Biochemist: The surface this minibinder covers on its target, a ribonuclease H from a viral metagenome, is an exposed strand with aromatic side chains along and beside it.

The target sequence: MTQTIYTDGSSIPNPGPGGWAFCALTDSSDNSPYEWHVSGGEPHSTNNRMELTAVIEALNFFPNKKKFHIYSDSQYVIKCATGEYTRKKNTDLWKKYEISSHGKKIKWTWVKGHSNDKYNEIVDVLAKKETKTKK

The starting binder: MSEEERRELEEFVAFMRKAEKVRELLKEVAPGLATVEVVFRGGMPRRIIITVKFNEETPNLPALVESL

Modelled complex:
């Protein structure tokens, strides 16, 4: 079973108060009716740190699932996760990512920001709302 | 009641028991940190949306989700 995830993260201002969010969906073959919308935040962060935090939190939310399909509008996260970019910054979070992703197979799909994708819009709204509560 | 009505009621009850599992899960996390929506289509429930806002006092949620 592949777990479908949408993620987003924001810091407003950047750097500054941060928010992250993910939506976890199941496909129709899973027979599970549950859809999760999860968010959180930090008082001092950056856009890239919050984007990566959303992924880490999603992976940790399902510790026993081994296959993930993650949709993100962050080219930084996708390219650093796949090895196209060198992980020069945020090495503390990349270490957490390696722990959380260990033994898991992750498929990435890039989503253009502000497209008409329903779940990308939902996580964008949730992440931004969290920045306002962390000021 | 007709056999069709009985089958439909049994399907509804079975679905709503899945929503009850969410209530049990939420008793294990801080109150007021989640909302639950049941989406109906064609008069029958189809999806349960759980919206959760994390804070520093909700550490056990992932383990509880696995019980669903």
């Amino acid at each position: 079973m592949t777990q479908t995830i949408y993620t987003d993260g924001s810091s407003i201002p950047n750097p500054g108060p941060g928010g992250w969010a993910f939506c976890a969906l199941t496909d129709s073959s899973d027979n599970s009716p549950y859809e999760w919308h999860v968010s959180g935040g930090e008082p001092h962060s950056t856009n890239n740190r919050m984007e990566l935090t959303a992924v880490i939190e999603a992976l940790n939310f399902f510790p026993n699932k081994k296959k993930f399909h993650i949709y993100s509008d962050s080219q930084y996260v996708i390219k650093c996760a796949t090895g196209e970019y060198t992980r020069k910054k945020n090495t503390d979070l990349w270490k957490k990512y390696e722990i959380s992703s260990h033994g898991k197979k992750i498929k990435w799909t890039w989503v253009k920001g502000h497209s008409n994708d329903k779940y990308n819009e939902i996580v964008d709204v949730l992440a931004k709302k969290e920045t306002k509560t962390k000021k | 009641m007709s056999e069709e009505e009985r089958r439909e009621l049994e399907e509804f009850v079975a679905f709503m028991r899945k929503a009850e599992k969410v209530r049990e899960l939420l008793k294990e996390v801080a109150p007021g940190l989640a909302t639950v929506e049941v989406v109906f289509r064609g008069g029958m429930p189809r999806r349960i949306i759980i919206t959760v806002k994390f804070n520093e006092e909700t550490p056990n949620l992932p383990a509880l989700v696995e019980s669903l």

How do they meet?

Structural biologist: The binder's second strand pairs with the target backbone from P33 to S39, while its helices cover target Y34, W36 and F61. Every structure here, like every gain, loss or tie, is computed rather than measured.

Biochemist: Where does the candidate with binder substitutions I50→M and L68→T land relative to the start?

Structural biologist: Far below it, by prediction. M50 keeps the isoleucine's contacts, but T68 lets go of target Y34 and W36. Losing that hydrophobic cover may be the cost, though neither substitution is isolated.

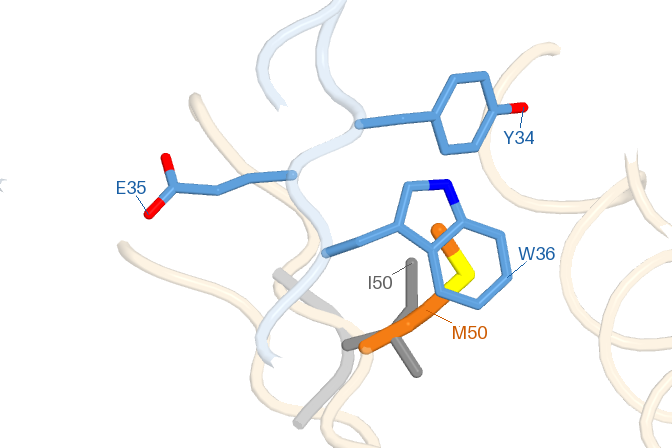
I50→M beside target Y34, E35 and W36, with the old side chain gray, the new one orange and target residues blue. Only one of the repeated predictions is pictured each time, with dashes for its possible hydrogen bonds; the text follows the consensus of the predictions, so the two can differ.

Biochemist: Does I48→Y with P62→T help or hurt?

Structural biologist: Neither, as modelled, so the start remains the current lead. Y48 preserves the strand pairing and still lies against target P33 and Y34, suggesting room for a ring. Binder position 62 trades target F61 for P63.

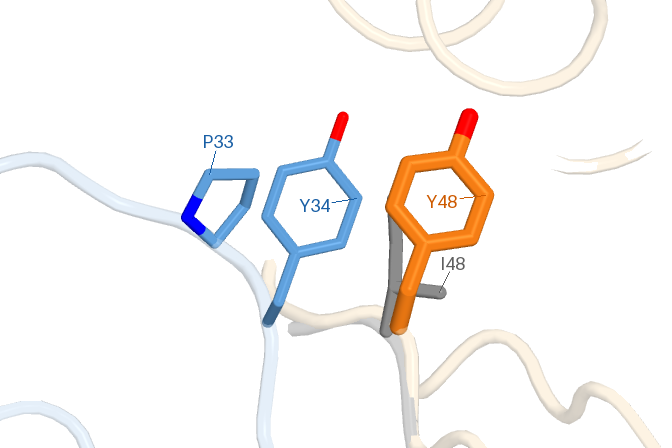
I48→Y beside target P33 and Y34.

Biochemist: Do F15→Y, K21→M, P62→Y and L68→A strengthen the binder's hold?

Structural biologist: No, predicted binding is much weaker, with no reliable placement to interpret. Beforehand, binder F15 meets target P33, P62 meets target F61, and L68 covers target Y34 and W36, while K21 hardly participates.

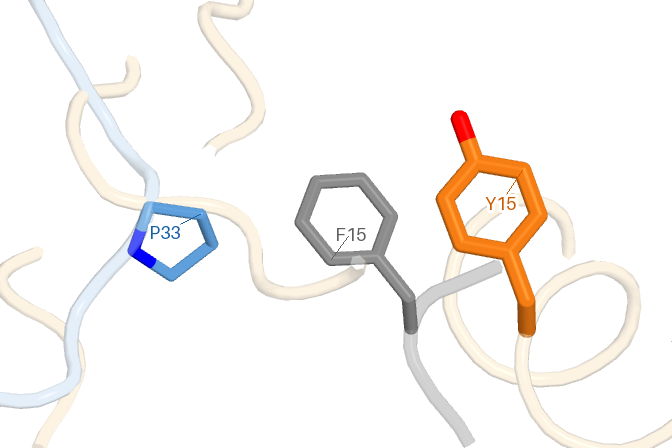
F15→Y near target P33, overlaid on the earlier pose.

Biochemist: Is F54→H with T58→L a gain or a loss?

Structural biologist: A predicted gain, and this becomes the current lead. H54 keeps target W20, V38 and the backbone bond to S39, but leaves F61. Position 58 has no lasting contact either way. Elsewhere, binder N55 gains a hydrogen bond to target K134, and binder L64 reaches target W36, so the benefit may be indirect.

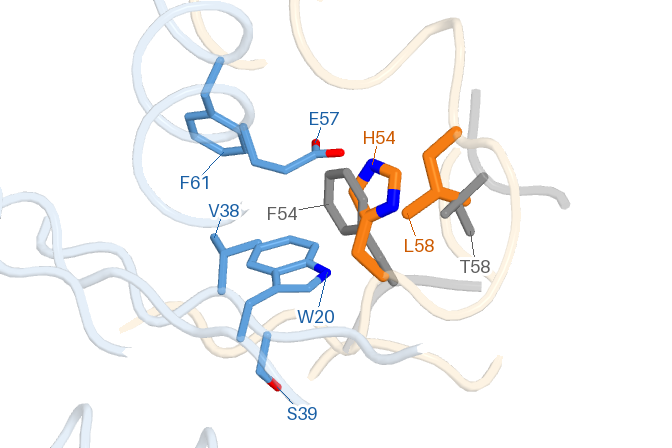
F54→H and T58→L with target W20, V38, S39, E57 and F61.

Biochemist: Where does adding H54→K and N55→E put the design?

Structural biologist: Above the current lead in the predictions, so both carry forward. K54 gives up target V38, keeps W20 and S39, and forms a salt bridge with target E57. E55 loses the bond to target K134. Lysine plausibly suits this spot because its hydrocarbon stem can lie against tryptophan while its charged tip reaches the acid.

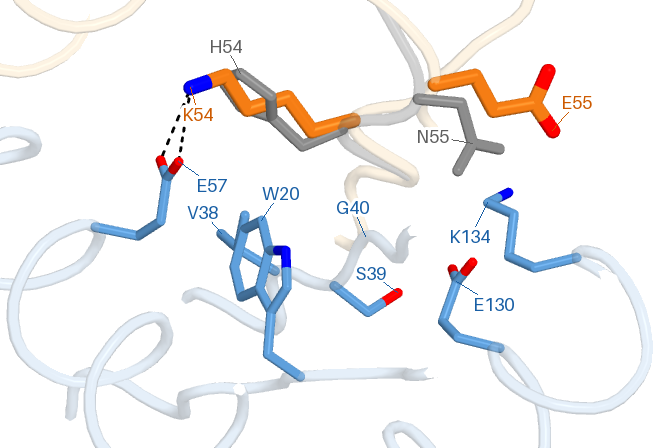
H54→K and N55→E with target W20, V38, S39, E57 and K134.

Biochemist: Do K18→E and L68→R help or hurt?

Structural biologist: They hurt predicted binding badly. E18 settles against target P33 and Y34, which the lysine only grazes, but R68 abandons target Y34 and W36. A charged side chain may be a poor replacement for leucine there.

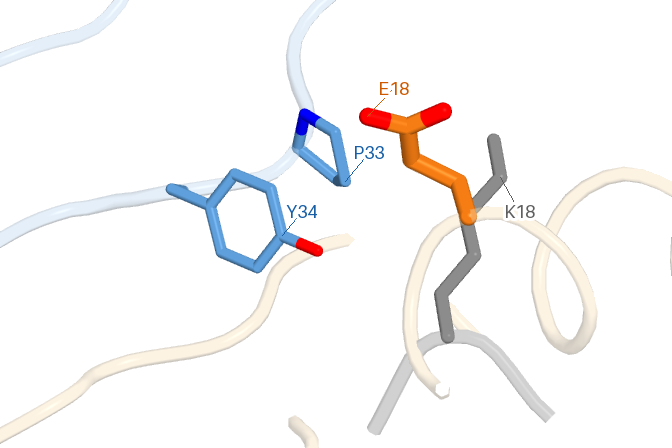
K18→E beside target P33 and Y34.

Biochemist: Is the hold stronger with F12→Y, F15→V, I49→P and K54→E?

Structural biologist: No, it is expected to be far weaker, and the binder's position is uncertain. Proline could distort the pairing strand where I49 meets target E35 and H37, and E54 would face the like charge of target E57. Both are inferences, and the helix substitutions may also matter.

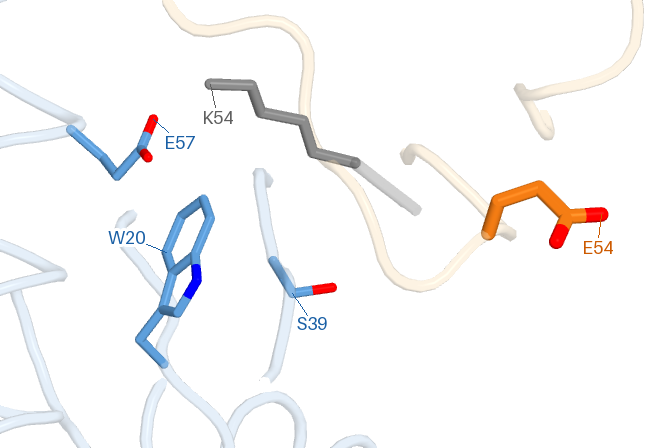
K54→E near target W20, S39 and E57, overlaid on the earlier pose.

Biochemist: Would you call F40→P with K54→I a gain or a loss?

Structural biologist: A large computed loss. I54 touches target W20 and V38 but cannot keep the salt bridge to target E57. Binder position 40 stays out of the interface, although proline in that strand might disturb the fold.

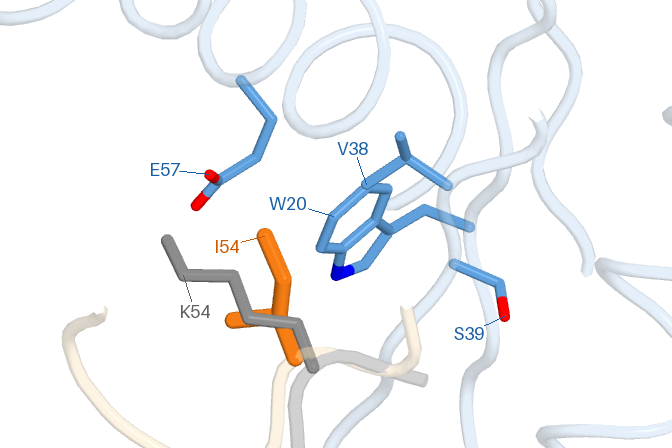
K54→I with target W20, V38, S39 and E57.

Biochemist: Where does the L61→A and P62→I candidate fall against the current lead?

Structural biologist: Far below it, as modelled. I62 adds target N60 and F61 to the proline's contact with P63, but A61 loses target W36 and F61. Binder L64 and L68 also leave that tryptophan, so uncovering it probably outweighs the added packing.

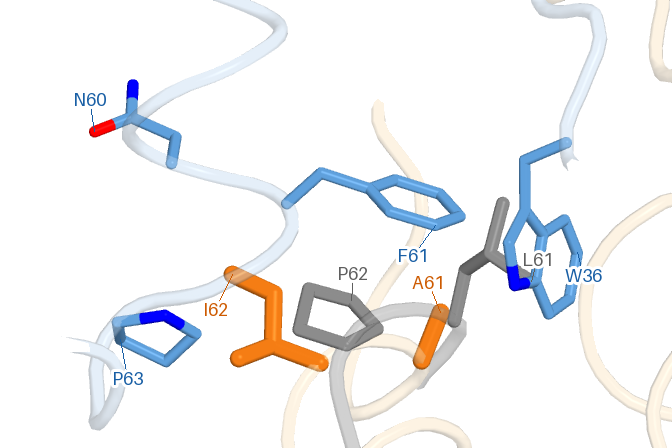
P62→I and L61→A with target W36, N60, F61 and P63.

Biochemist: Does pairing E66→S with L68→I help or hurt?

Structural biologist: It hurts considerably in the prediction. The shorter S66 loses the hydrogen bond to target N64, while I68 retains target Y34 and W36. The missing bond or isoleucine's different branching could be responsible; the contacts don't settle it.

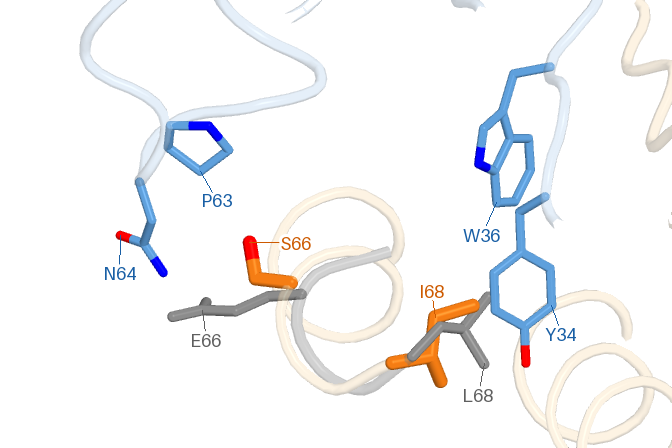
L68→I and E66→S with target Y34, W36, P63 and N64.

Biochemist: Do T35→S, R47→M, I49→K and E57→P tighten the binder's grip?

Structural biologist: Yes, predicted binding strengthens, making this the current lead. M47 gives up arginine's salt bridge to target E35 but rests against both E35 and T26. K49 keeps target H37 and leaves E35. Binder positions 35 and 57 make no stable contact before or after, while binder P62 gains target W36 and binder N60 gains target P63. No single substitution can take the credit.

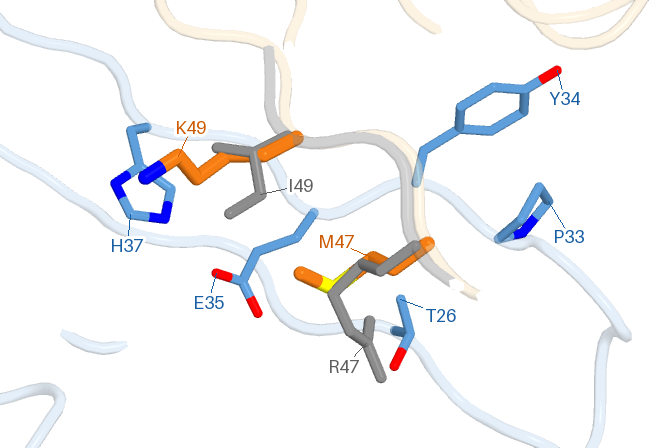
R47→M and I49→K with target T26, P33, Y34, E35 and H37.

Biochemist: Is K53→T with L61→V a gain or a loss, in your view?

Structural biologist: Seemingly a heavy loss in computed binding. T53 only brushes target E130, which the lysine lies against, and V61 keeps target F61 but not W36. The binder shifts, and its P62 also leaves that tryptophan. Both replacements may simply be too short.

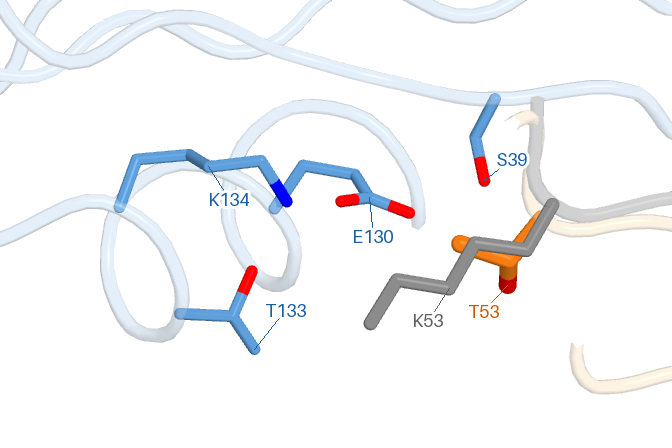
K53→T with target S39, E130, T133 and K134.

Biochemist: Where does a candidate carrying M47→R, K54→Y, N60→G and E66→Q land?

Structural biologist: Below the current lead, by prediction. R47 restores the salt bridge to target E35, while Y54 loses the one to target E57 and picks up V38. G60 drops target P63, and position 66 switches its hydrogen bond from target S32 to N64. This fits a preference for lysine at 54 without proving it.

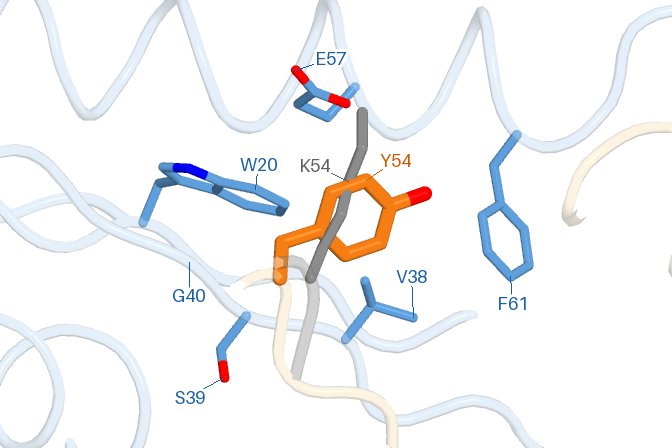
K54→Y with target W20, V38, S39, G40, E57 and F61.

Biochemist: Do I50→H and E66→S help or hurt?

Structural biologist: They hurt the modelled binding severely, and no dependable pose emerges. In the current lead, I50 sits against target W36 in the middle of the paired strand, where a polar histidine may fit poorly. Serine might also forfeit E66's contacts with target S32 and Y34.

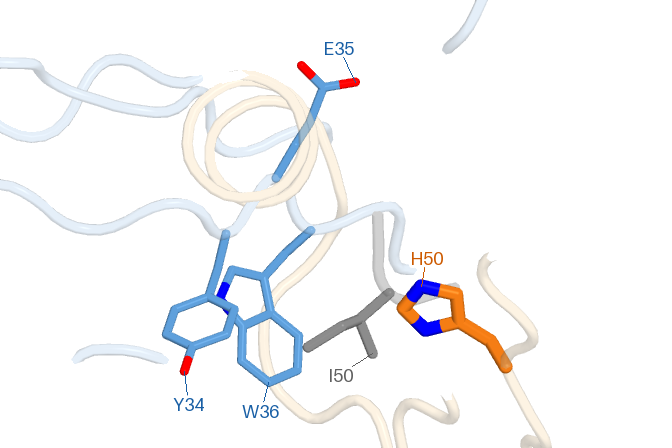
I50→H near target Y34, E35 and W36, overlaid on the earlier pose.

Biochemist: Does K18→E with L61→K strengthen the hold?

Structural biologist: No, expected binding falls sharply. E18 again engages target P33 and Y34, but K61 leaves target W36 and F61, merely skimming P63, and the binder shifts. Charge at this hydrophobic spot is a likely cause, although K18→E cannot be cleared.

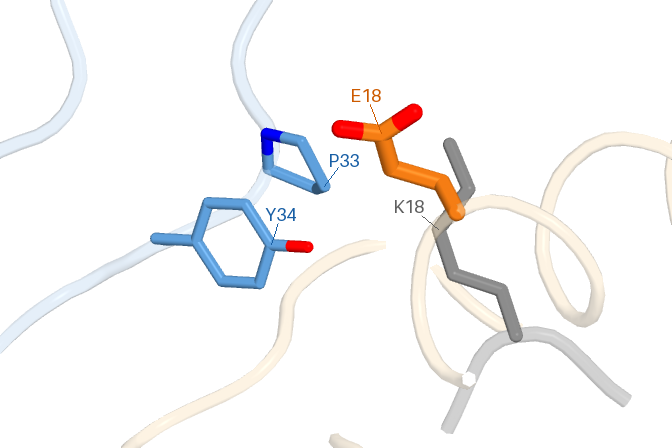
K18→E with target P33 and Y34.

Biochemist: Do T51→Q, K53→I, P62→F and V65→L amount to a gain or a loss?

Structural biologist: A large predicted loss, with no trustworthy pose to explain it. Beforehand, binder T51 and K53 meet target H37 and E130, while binder P62 and V65 nestle among the target's aromatic rings. Larger side chains might crowd that patch.

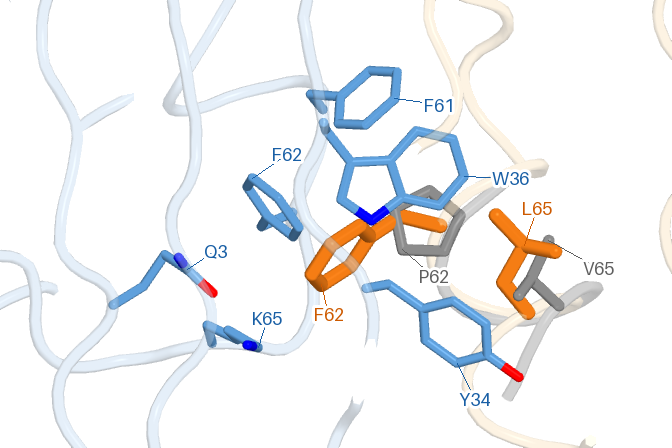
P62→F and V65→L near target Y34, W36, F61 and F62, overlaid on the earlier pose.

Biochemist: Which design comes out best overall?

Structural biologist: The one carrying T35→S, R47→M, I49→K, F54→K, N55→E, E57→P and T58→L. It is predicted to be far better than the start, with a confidently modelled interface.

Its sequence: MSEEERRELEEFVAFMRKAEKVRELLKEVAPGLASVEVVFRGGMPRMIKITVKKEEPLPNLPALVESL

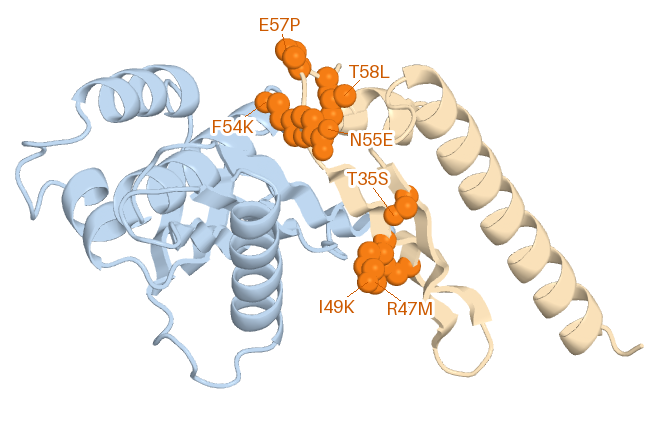
The final complex, with the target pale blue, the binder pale orange and side chains that differ from the start as orange spheres.

Biochemist: What does this target want from a binder?

Structural biologist: The predictions favor a strand whose backbone, at binder positions 48, 50, 52 and 54, pairs with target P33, E35, H37 and S39. Around it, they favor nonpolar cover for target Y34, W36 and F61, supplied by binder I48, I50, V52, L61, P62 and V65. At binder position 54 they lean toward lysine, which reaches both target W20 and E57, and at 66 toward a hydrogen-bonding glutamate. Leucine at 68 also looks worth keeping: every candidate replacing it fares far worse, although it is not among the final design's contacts.

They disfavor shortening or charging binder L61, putting proline or a polar residue at 49 or 50 respectively, and placing an acid opposite target E57. Since every candidate combines substitutions, each of these preferences remains an inference.